# Mutating an antibody Fv against a Neobacillus GIY-YIG nuclease family protein

The starting design was an antibody Fv modelled against a GIY-YIG nuclease family protein from Neobacillus. All structures, and every verdict on how a mutation affected binding, came from computation rather than measurement.

Target sequence: MSNSFGNIDNIPSRDLPKKPGVYLLHDKKTGWIYVGGTKNIRSRISVHRSLLHRKKHTNNQLQKAYDKGELFVYVLVVLPSTETKTRIEEIEGYFIKAIPTLFAIDSINLRCND

Starting design: VH: QVQLQQSGAELMKPGASVKISCKATGYNFKSSTMAWVKQRPGHGLEWIGEITIAINLLNYNEKFKGKATFTADTSSNTAYMQLSSLTSEDSAVYYCARQPLLYTYFDYWGQGTTLTVSS VL: DIQMTQTTSSLSASLGDRVTISCRASQDVGSSLNWYQQKPDGTVKLLIYYTSNLQSGVPSRFSGSGSGTDYSLTISNLEQEDIATYFCQQYFDYASTFGGGTKLEIK

In silico complex, binder last:
Amino acid sequence: MSNSFGNIDNIPSRDLPKKPGVYLLHDKKTGWIYVGGTKNIRSRISVHRSLLHRKKHTNNQLQKAYDKGELFVYVLVVLPSTETKTRIEEIEGYFIKAIPTLFAIDSINLRCND
Amino acid sequence: QVQLQQSGAELMKPGASVKISCKATGYNFKSSTMAWVKQRPGHGLEWIGEITIAINLLNYNEKFKGKATFTADTSSNTAYMQLSSLTSEDSAVYYCARQPLLYTYFDYWGQGTTLTVSS
Amino acid sequence: DIQMTQTTSSLSASLGDRVTISCRASQDVGSSLNWYQQKPDGTVKLLIYYTSNLQSGVPSRFSGSGSGTDYSLTISNLEQEDIATYFCQQYFDYASTFGGGTKLEIK
Repeated sequence: MSNSFGNIDNIPSRDLPKKPGVYLLHDKKTGWIYVGGTKNIRSRISVHRSLLHRKKHTNNQLQKAYDKGELFVYVLVVLPSTETKTRIEEIEGYFIKAIPTLFAIDSINLRCND
Repeated sequence: QVQLQQSGAELMKPGASVKISCKATGYNFKSSTMAWVKQRPGHGLEWIGEITIAINLLNYNEKFKGKATFTADTSSNTAYMQLSSLTSEDSAVYYCARQPLLYTYFDYWGQGTTLTVSS
Repeated sequence: DIQMTQTTSSLSASLGDRVTISCRASQDVGSSLNWYQQKPDGTVKLLIYYTSNLQSGVPSRFSGSGSGTDYSLTISNLEQEDIATYFCQQYFDYASTFGGGTKLEIK
């Protein structure tokens, strides 16, 4: 179950599921993609938005993308509530490796922290 | 022209297993997810689960865990669903459906496979 | 799981009529709601995705609307080819679920 949501500042929290999953943040200007896994997509995106808004995000590329207003949110998969953190990190890794196949994008630099 | 061609109707006895195929043509098989859907008269449509082809990620509706098993063969662009320990409750029409990645819909459906389970 | 309810299981209308099919979710589905048409021969196709977006190749007499828990599919200028069963689907939360269907017949 995947979805596209738009600019991270414009997404109402209620539009995001409270389930585990793997999400993608896309800097449309540079083509950079950040892939993350979480036990709660809604909470995790909210934390990203808060840190980026306060200019406290530890990922410099994401902070640059946010400051330019080009950071977009996608969900690659929604997972059942029973998924473990270890399994979610494994699935995240599978998605990172498969990004060129999934999107046919010429260059993708991916970095995941949870 | 995207097309999903399913295997033919099956008549099975209780306790058996069956494998339904879904051959995909007209698109990049690895770039999407294949969903499986059950339809019984009076029960509407039920999402059985999905397989994300490129990473072999299987996600099942809890209701169908232990009943359904998904596989895919990327050399033949074919997805499979196996149903085990068949009962009369498994008598239904089964569909495969393509879900393009990052979209919220099933844009192409197979023609359906009728399964009848009877003594 | 999110329950999807189509309270009208069967609907009769005349050619040229405007018909509206309702779908209610047990909780907010974030506009992640689709409509499908199933013809009598079992053929299924996507009509509307994400509440109101018309799929390519679908006639403009089909439209969708709604938000939160309440959604509708509208067919204007009903035609003979519109004889079908119509299903809503939420694709917001695991596991995805469908409405029970609304069978449309022409008088």

Residues were numbered sequentially along each chain, not by an antibody scheme. Heavy CDR-H2 lay against target Val77 and the helical residues Ile91, Tyr94 and Phe95, while CDR-H3 reached target Tyr74, Phe103 and the N-terminus. Light CDR-L3 covered target Asp15 to Pro17 and Val78 to Pro80. Light Asp28 and Asp93 formed salt bridges with target Arg14 and Lys19, respectively.

## 1. Heavy T52V/light S31K

Heavy Thr52 rested on target Phe95, and light Ser31 had no stable contact. Predicted affinity rose, and this variant became the current lead. Val52 stayed on Phe95, Lys31 found no steady partner, and heavy Leu101 gained target Leu76. Replacing a hydroxyl with a methyl plausibly suited the aromatic ring, although the pairing left the credit uncertain.

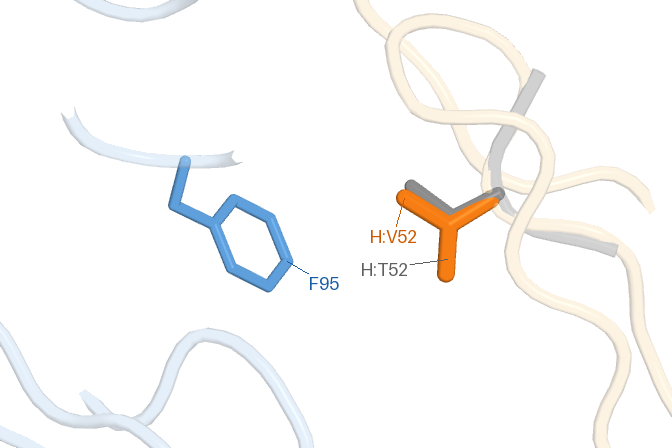
Heavy T52V beside target Phe95, with the old side chain gray, the new one orange and the target blue. Throughout, dashed lines are the polar contacts of just the one model drawn; only those that persist from model to model count as bonds in the text.

## 2. Heavy N59Y/light Y94W

Heavy Asn59 grazed target Val77 to Leu79, and light Tyr94 lay against target Val78 to Pro80. The modelled interaction became much weaker. No reliable pose emerged, so crowding of this shared stretch by two larger rings was only a guess.

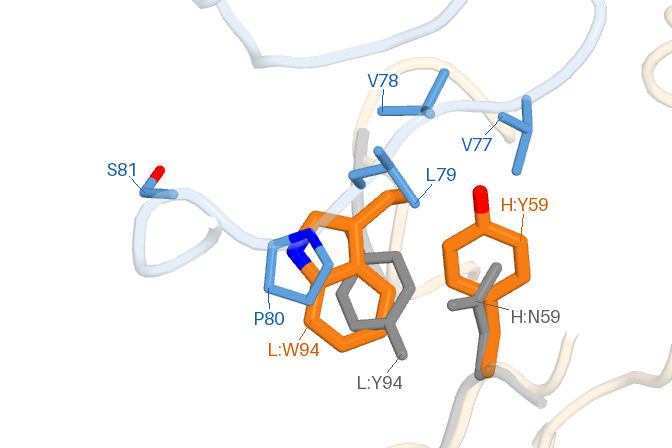
Light Y94W and heavy N59Y, overlaid on the earlier pose, beside target Val77 to Ser81.

## 3. Heavy L102D/light F92M

Heavy Leu102 contacted target Tyr74 and Phe103, while light Phe92 covered target Asp15 to Pro17. The pair was computed to be strongly unfavorable. Met92 kept the old contacts, but Asp102 left both aromatic rings, and the heavy chain lost target Leu76 and Val77. A carboxylate at a hydrophobic site was the likelier cause.

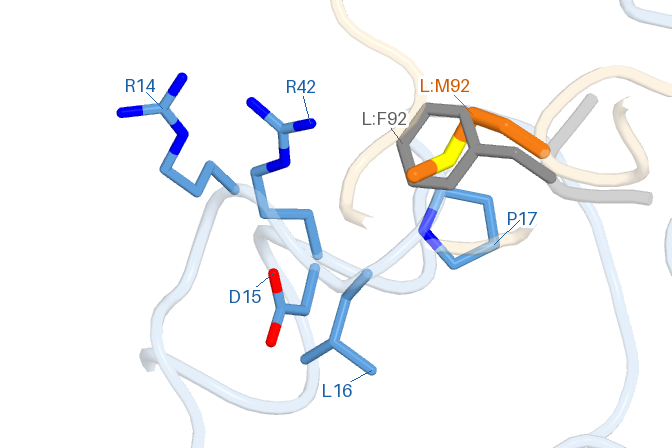
Light F92M beside target Asp15, Leu16 and Pro17.

## 4. Heavy I55L

Heavy Ile55 sat against target Tyr94 and Phe95. Predicted affinity fell sharply, and the complex could not be placed with confidence. Since the two side chains are isomers, isoleucine's beta-branched shape may have mattered, though no contacts could confirm it.

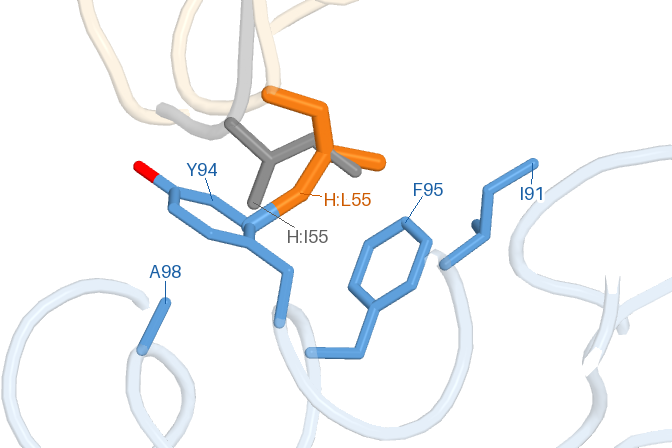
Heavy I55L with target Ile91, Tyr94, Phe95 and Ala98.

## 5. Heavy L102S

This mutation replaced only heavy Leu102, the partner of target Tyr74 and Phe103. It was expected to reduce affinity greatly. Serine kept Tyr74 but lost Phe103, and heavy-chain contacts with target Leu76 and Val77 disappeared again. The site apparently needed a larger nonpolar side chain to span both rings.

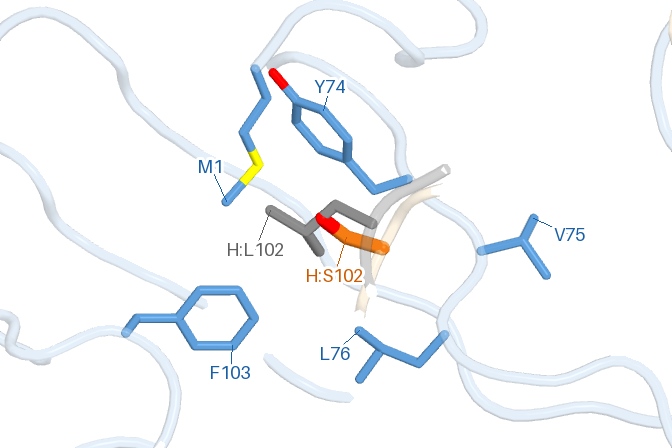
Heavy L102S among target Tyr74, Val75, Leu76 and Phe103.

## 6. Light F92L

Light Phe92 lay across target Asp15, Leu16 and Pro17. The modelled interaction got stronger, making this variant the current lead. Leucine retained Leu16 and Pro17, while light Lys31 now met Asp15 and hydrogen-bonded to it through its own backbone. Light Asp28 also settled against target Arg14. The smaller hydrophobe may have let CDR-L1 approach more closely.

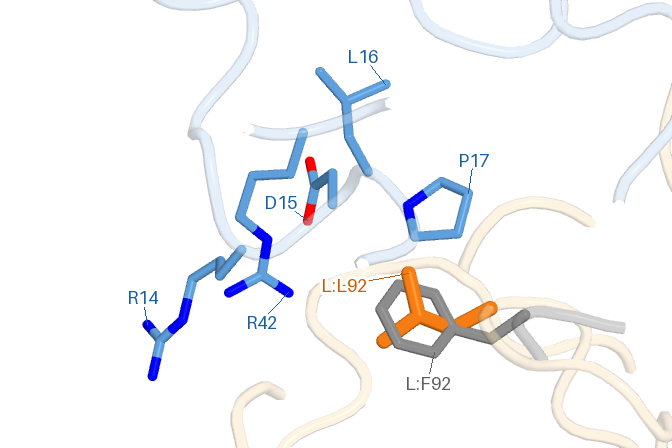
Light F92L alongside target Arg14 to Pro17.

## 7. Light Y94R

Light Tyr94 covered target Val78, Leu79 and Pro80. A large fall in predicted affinity followed. Arginine found no lasting partner, the binder shifted, and the salt bridge from light Asp93 to target Lys19 broke. This nonpolar patch probably accommodated the charge poorly.

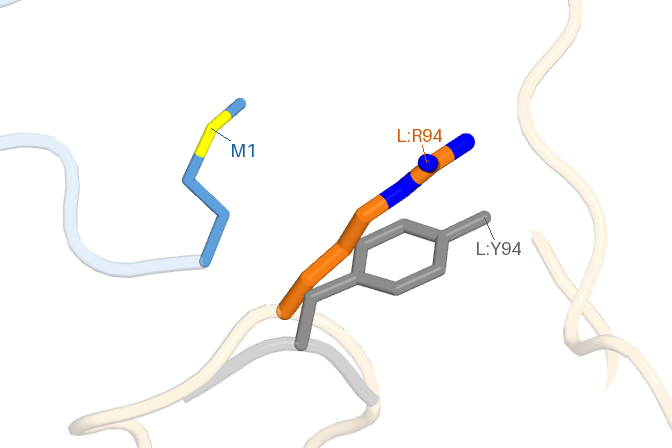
Light Y94R near target Met1, with the binders superimposed.

## 8. Heavy L102V/light L92D

Heavy Leu102 touched target Tyr74 and Phe103, with a backbone hydrogen bond to target Ser4. Light Leu92 touched target Leu16 and Pro17. Together the mutations were computed to be highly unfavorable. The pose moved, and both new residues lost these partners. Valine was perhaps too short and aspartate too polar, but their effects could not be separated.

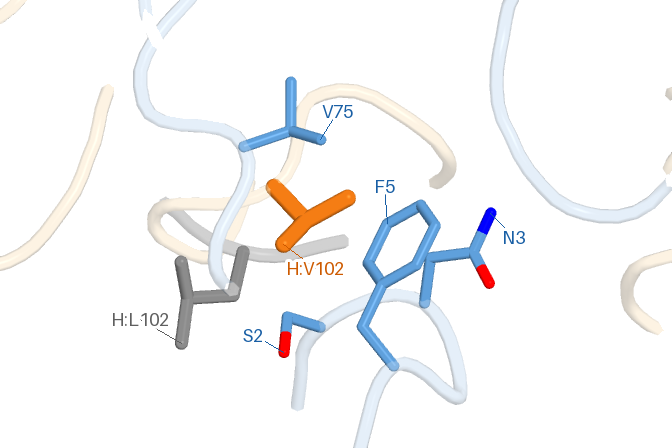
Heavy L102V near target Ser2, Asn3, Phe5 and Val75, with the binders superimposed.

## 9. Light G30Y/Y50R

Light Gly30 skimmed target Arg14 and Asp15, and light Tyr50 brushed target Ser4, Phe5 and Asp15. The modelled interaction weakened greatly. Tyr30 reached target Arg14 and Arg42, and Arg50 formed a salt bridge with Asp15. However, light Asp28 lost its packing against Arg14, and the heavy chain lost target Leu76 and Val77. Those losses seemingly outweighed the local gains.

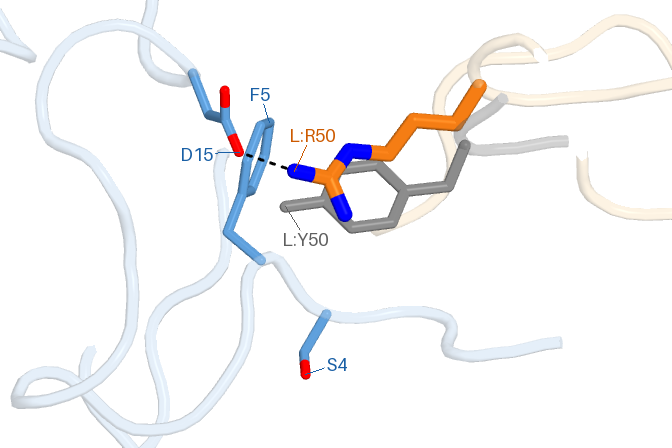
Light Y50R with target Ser4, Phe5 and Asp15.

## 10. Heavy L57V

Heavy Leu57 bridged target Val77, on a strand, and Ile91, on a helix. Predicted affinity dropped steeply. Valine held only Ile91, suggesting that a side chain one carbon shorter could not span the gap.

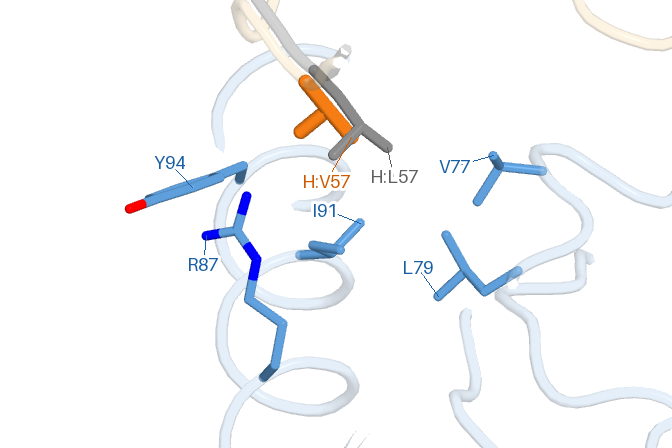
Heavy L57V among target Val77, Leu79, Ile91 and Tyr94.

## 11. Heavy L101I/T104R

Heavy Leu101 contacted target Leu76, Phe95 and Phe103, and heavy Thr104 met target Phe5. The pair was expected to enhance affinity and was carried forward in the current lead. Ile101 exchanged target Leu76 for target Leu102, while Arg104 kept Phe5 and added target Val75. Heavy Lys30 and Ser31 gained target Thr101 and Leu102, respectively. Arginine formed no salt bridge, so broader packing was the likely benefit, though neither mutation was tested alone.

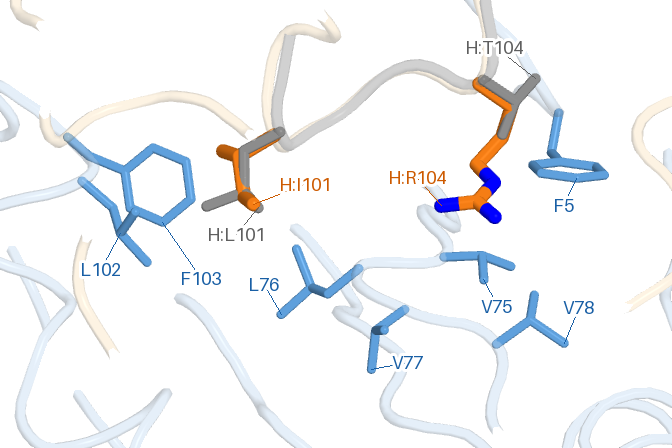
Heavy L101I/T104R with target Phe5, Val75 to Val78, Leu102 and Phe103.

## 12. Light G30Y

Light Gly30, in glancing contact with target Arg14 and Asp15, was now mutated alone. The change was computed to be very unfavorable. Tyrosine lay against Arg14, but light Lys31 lost its hydrogen bond to Asp15, heavy Leu57 lost target Val77, and heavy Arg104 lost target Phe5. Added bulk or reduced backbone freedom may have unsettled the fit, here and in variant 9.

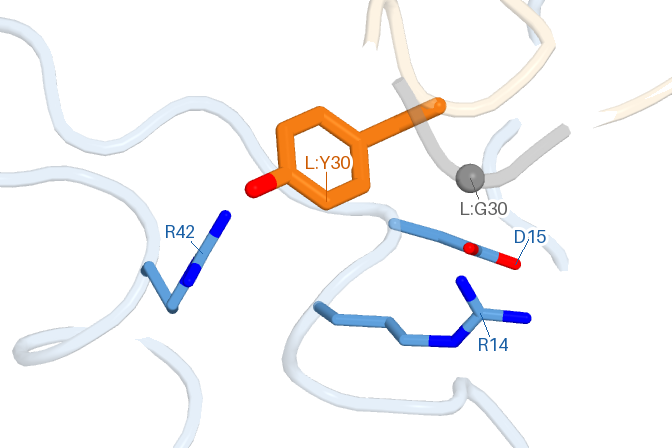
Light G30Y near target Arg14, Asp15 and Arg42.

## 13. Heavy L57E/light Y94A

Heavy Leu57 spanned target Val77 and Ile91, and light Tyr94 rested on target Val78 to Pro80. Predicted affinity fell. Glu57 kept Ile91 and lost Val77, with a new salt bridge to target Arg87 perhaps compensating in part. Ala94 retained tyrosine's partners, presumably burying less surface. Either mutation could have been responsible.

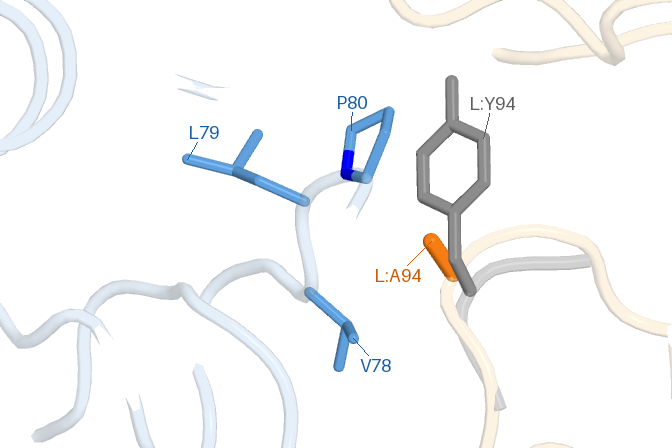
Light Y94A beside target Val78, Leu79 and Pro80.

## 14. Light V29H/L92E

Light Val29 lay just within reach of target Arg14, while light Leu92 met target Leu16 and Pro17. The modelled interaction got weaker. His29 made no steady contact, Glu92 kept only Pro17, and the hydrogen bond from light Lys31 to target Asp15 was lost. As in variant 8, an acid seemed ill suited to this nonpolar spot, although the second mutation clouded that reading.

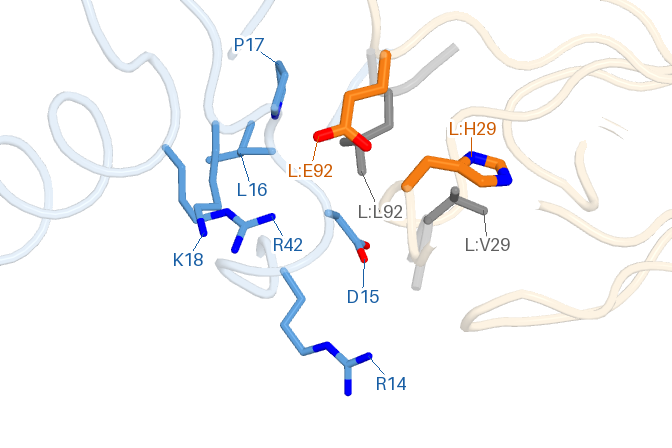
Light V29H/L92E with target Arg14 to Lys18 and Arg42.

## 15. Heavy N59F

Heavy Asn59 made only marginal contact with target Val77 to Leu79. Its replacement was expected to reduce affinity. Phenylalanine engaged Val77 and Leu79, but heavy Leu57 traded Val77 for target Tyr94, and heavy Arg104 traded target Phe5 for Val78. The ring may have displaced an already well-placed neighbor.

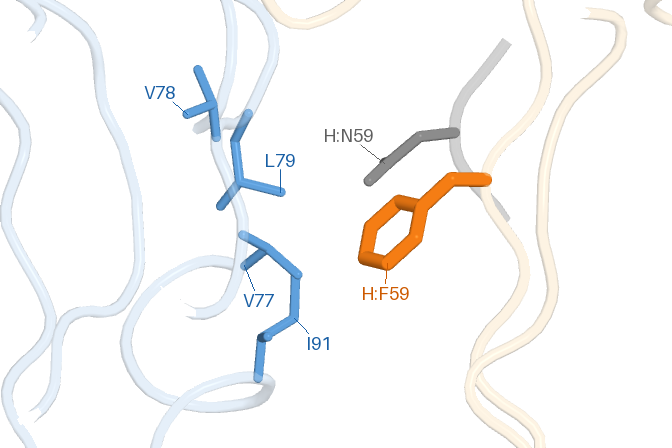
Heavy N59F beside target Val77 to Leu79 and Ile91.

## 16. Light K31S

Light Lys31 lay against target Asp15 and hydrogen-bonded to it through its own backbone. Restoring serine left predicted affinity essentially unchanged, and the current lead kept lysine. Serine preserved the backbone bond and added a side-chain one, perhaps offsetting the bonds to Asp15 lost by light Ser32 and Tyr50. This hinted that heavy T52V had driven the gain in variant 1, although the background had since changed.

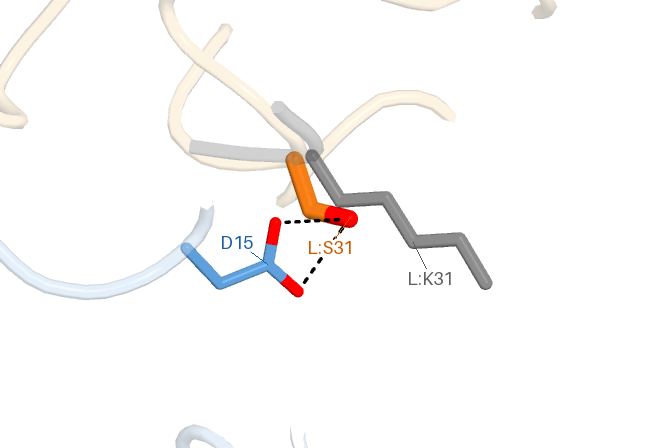
Light K31S next to target Asp15.

## The final design and what the predictions favored

Variant 11 was the best overall, combining heavy T52V/L101I/T104R with light S31K/F92L. Its interface was modelled with confidence, and its predicted affinity was far above that of the starting design.

Final design: VH: QVQLQQSGAELMKPGASVKISCKATGYNFKSSTMAWVKQRPGHGLEWIGEIVIAINLLNYNEKFKGKATFTADTSSNTAYMQLSSLTSEDSAVYYCARQPILYRYFDYWGQGTTLTVSS VL: DIQMTQTTSSLSASLGDRVTISCRASQDVGKSLNWYQQKPDGTVKLLIYYTSNLQSGVPSRFSGSGSGTDYSLTISNLEQEDIATYFCQQYLDYASTFGGGTKLEIK

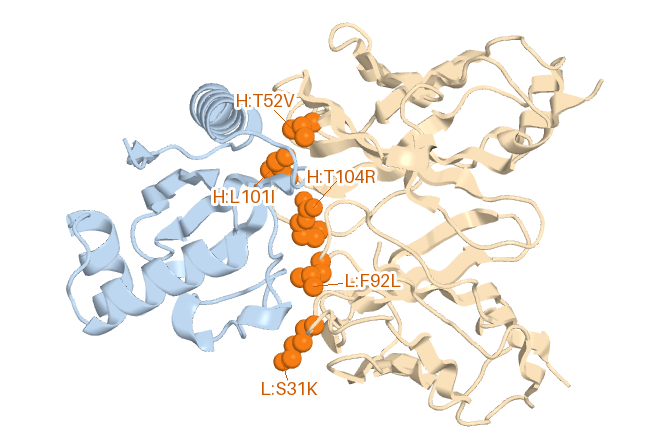
The final complex, with the target pale blue, the binder pale orange and side chains that differ from the start as orange spheres.

The predictions favored closely fitted nonpolar side chains on the heavy chain: Val52 and Ile55 at target Phe95, Leu57 between target Val77 and Ile91, and Leu102 across target Tyr74 and Phe103. Heavy Ile101 and Arg104 were favored as a pair that extended this packing.

On the light chain, they favored a medium-sized hydrophobe, Leu92, at target Leu16 and Pro17, and Tyr94 over target Val78 to Pro80. Polar contacts completed the interface, with light Asp93 paired to target Lys19 and either lysine or serine at light position 31 bonding to target Asp15.

They argued against shortening heavy Leu57 or Leu102, rebranching heavy Ile55, and placing aromatic rings at light position 30 or heavy position 59. Charge on the nonpolar patches was also disfavored, most clearly at light position 94. New contacts, even salt bridges, were no guarantee of higher predicted affinity when existing packing was lost.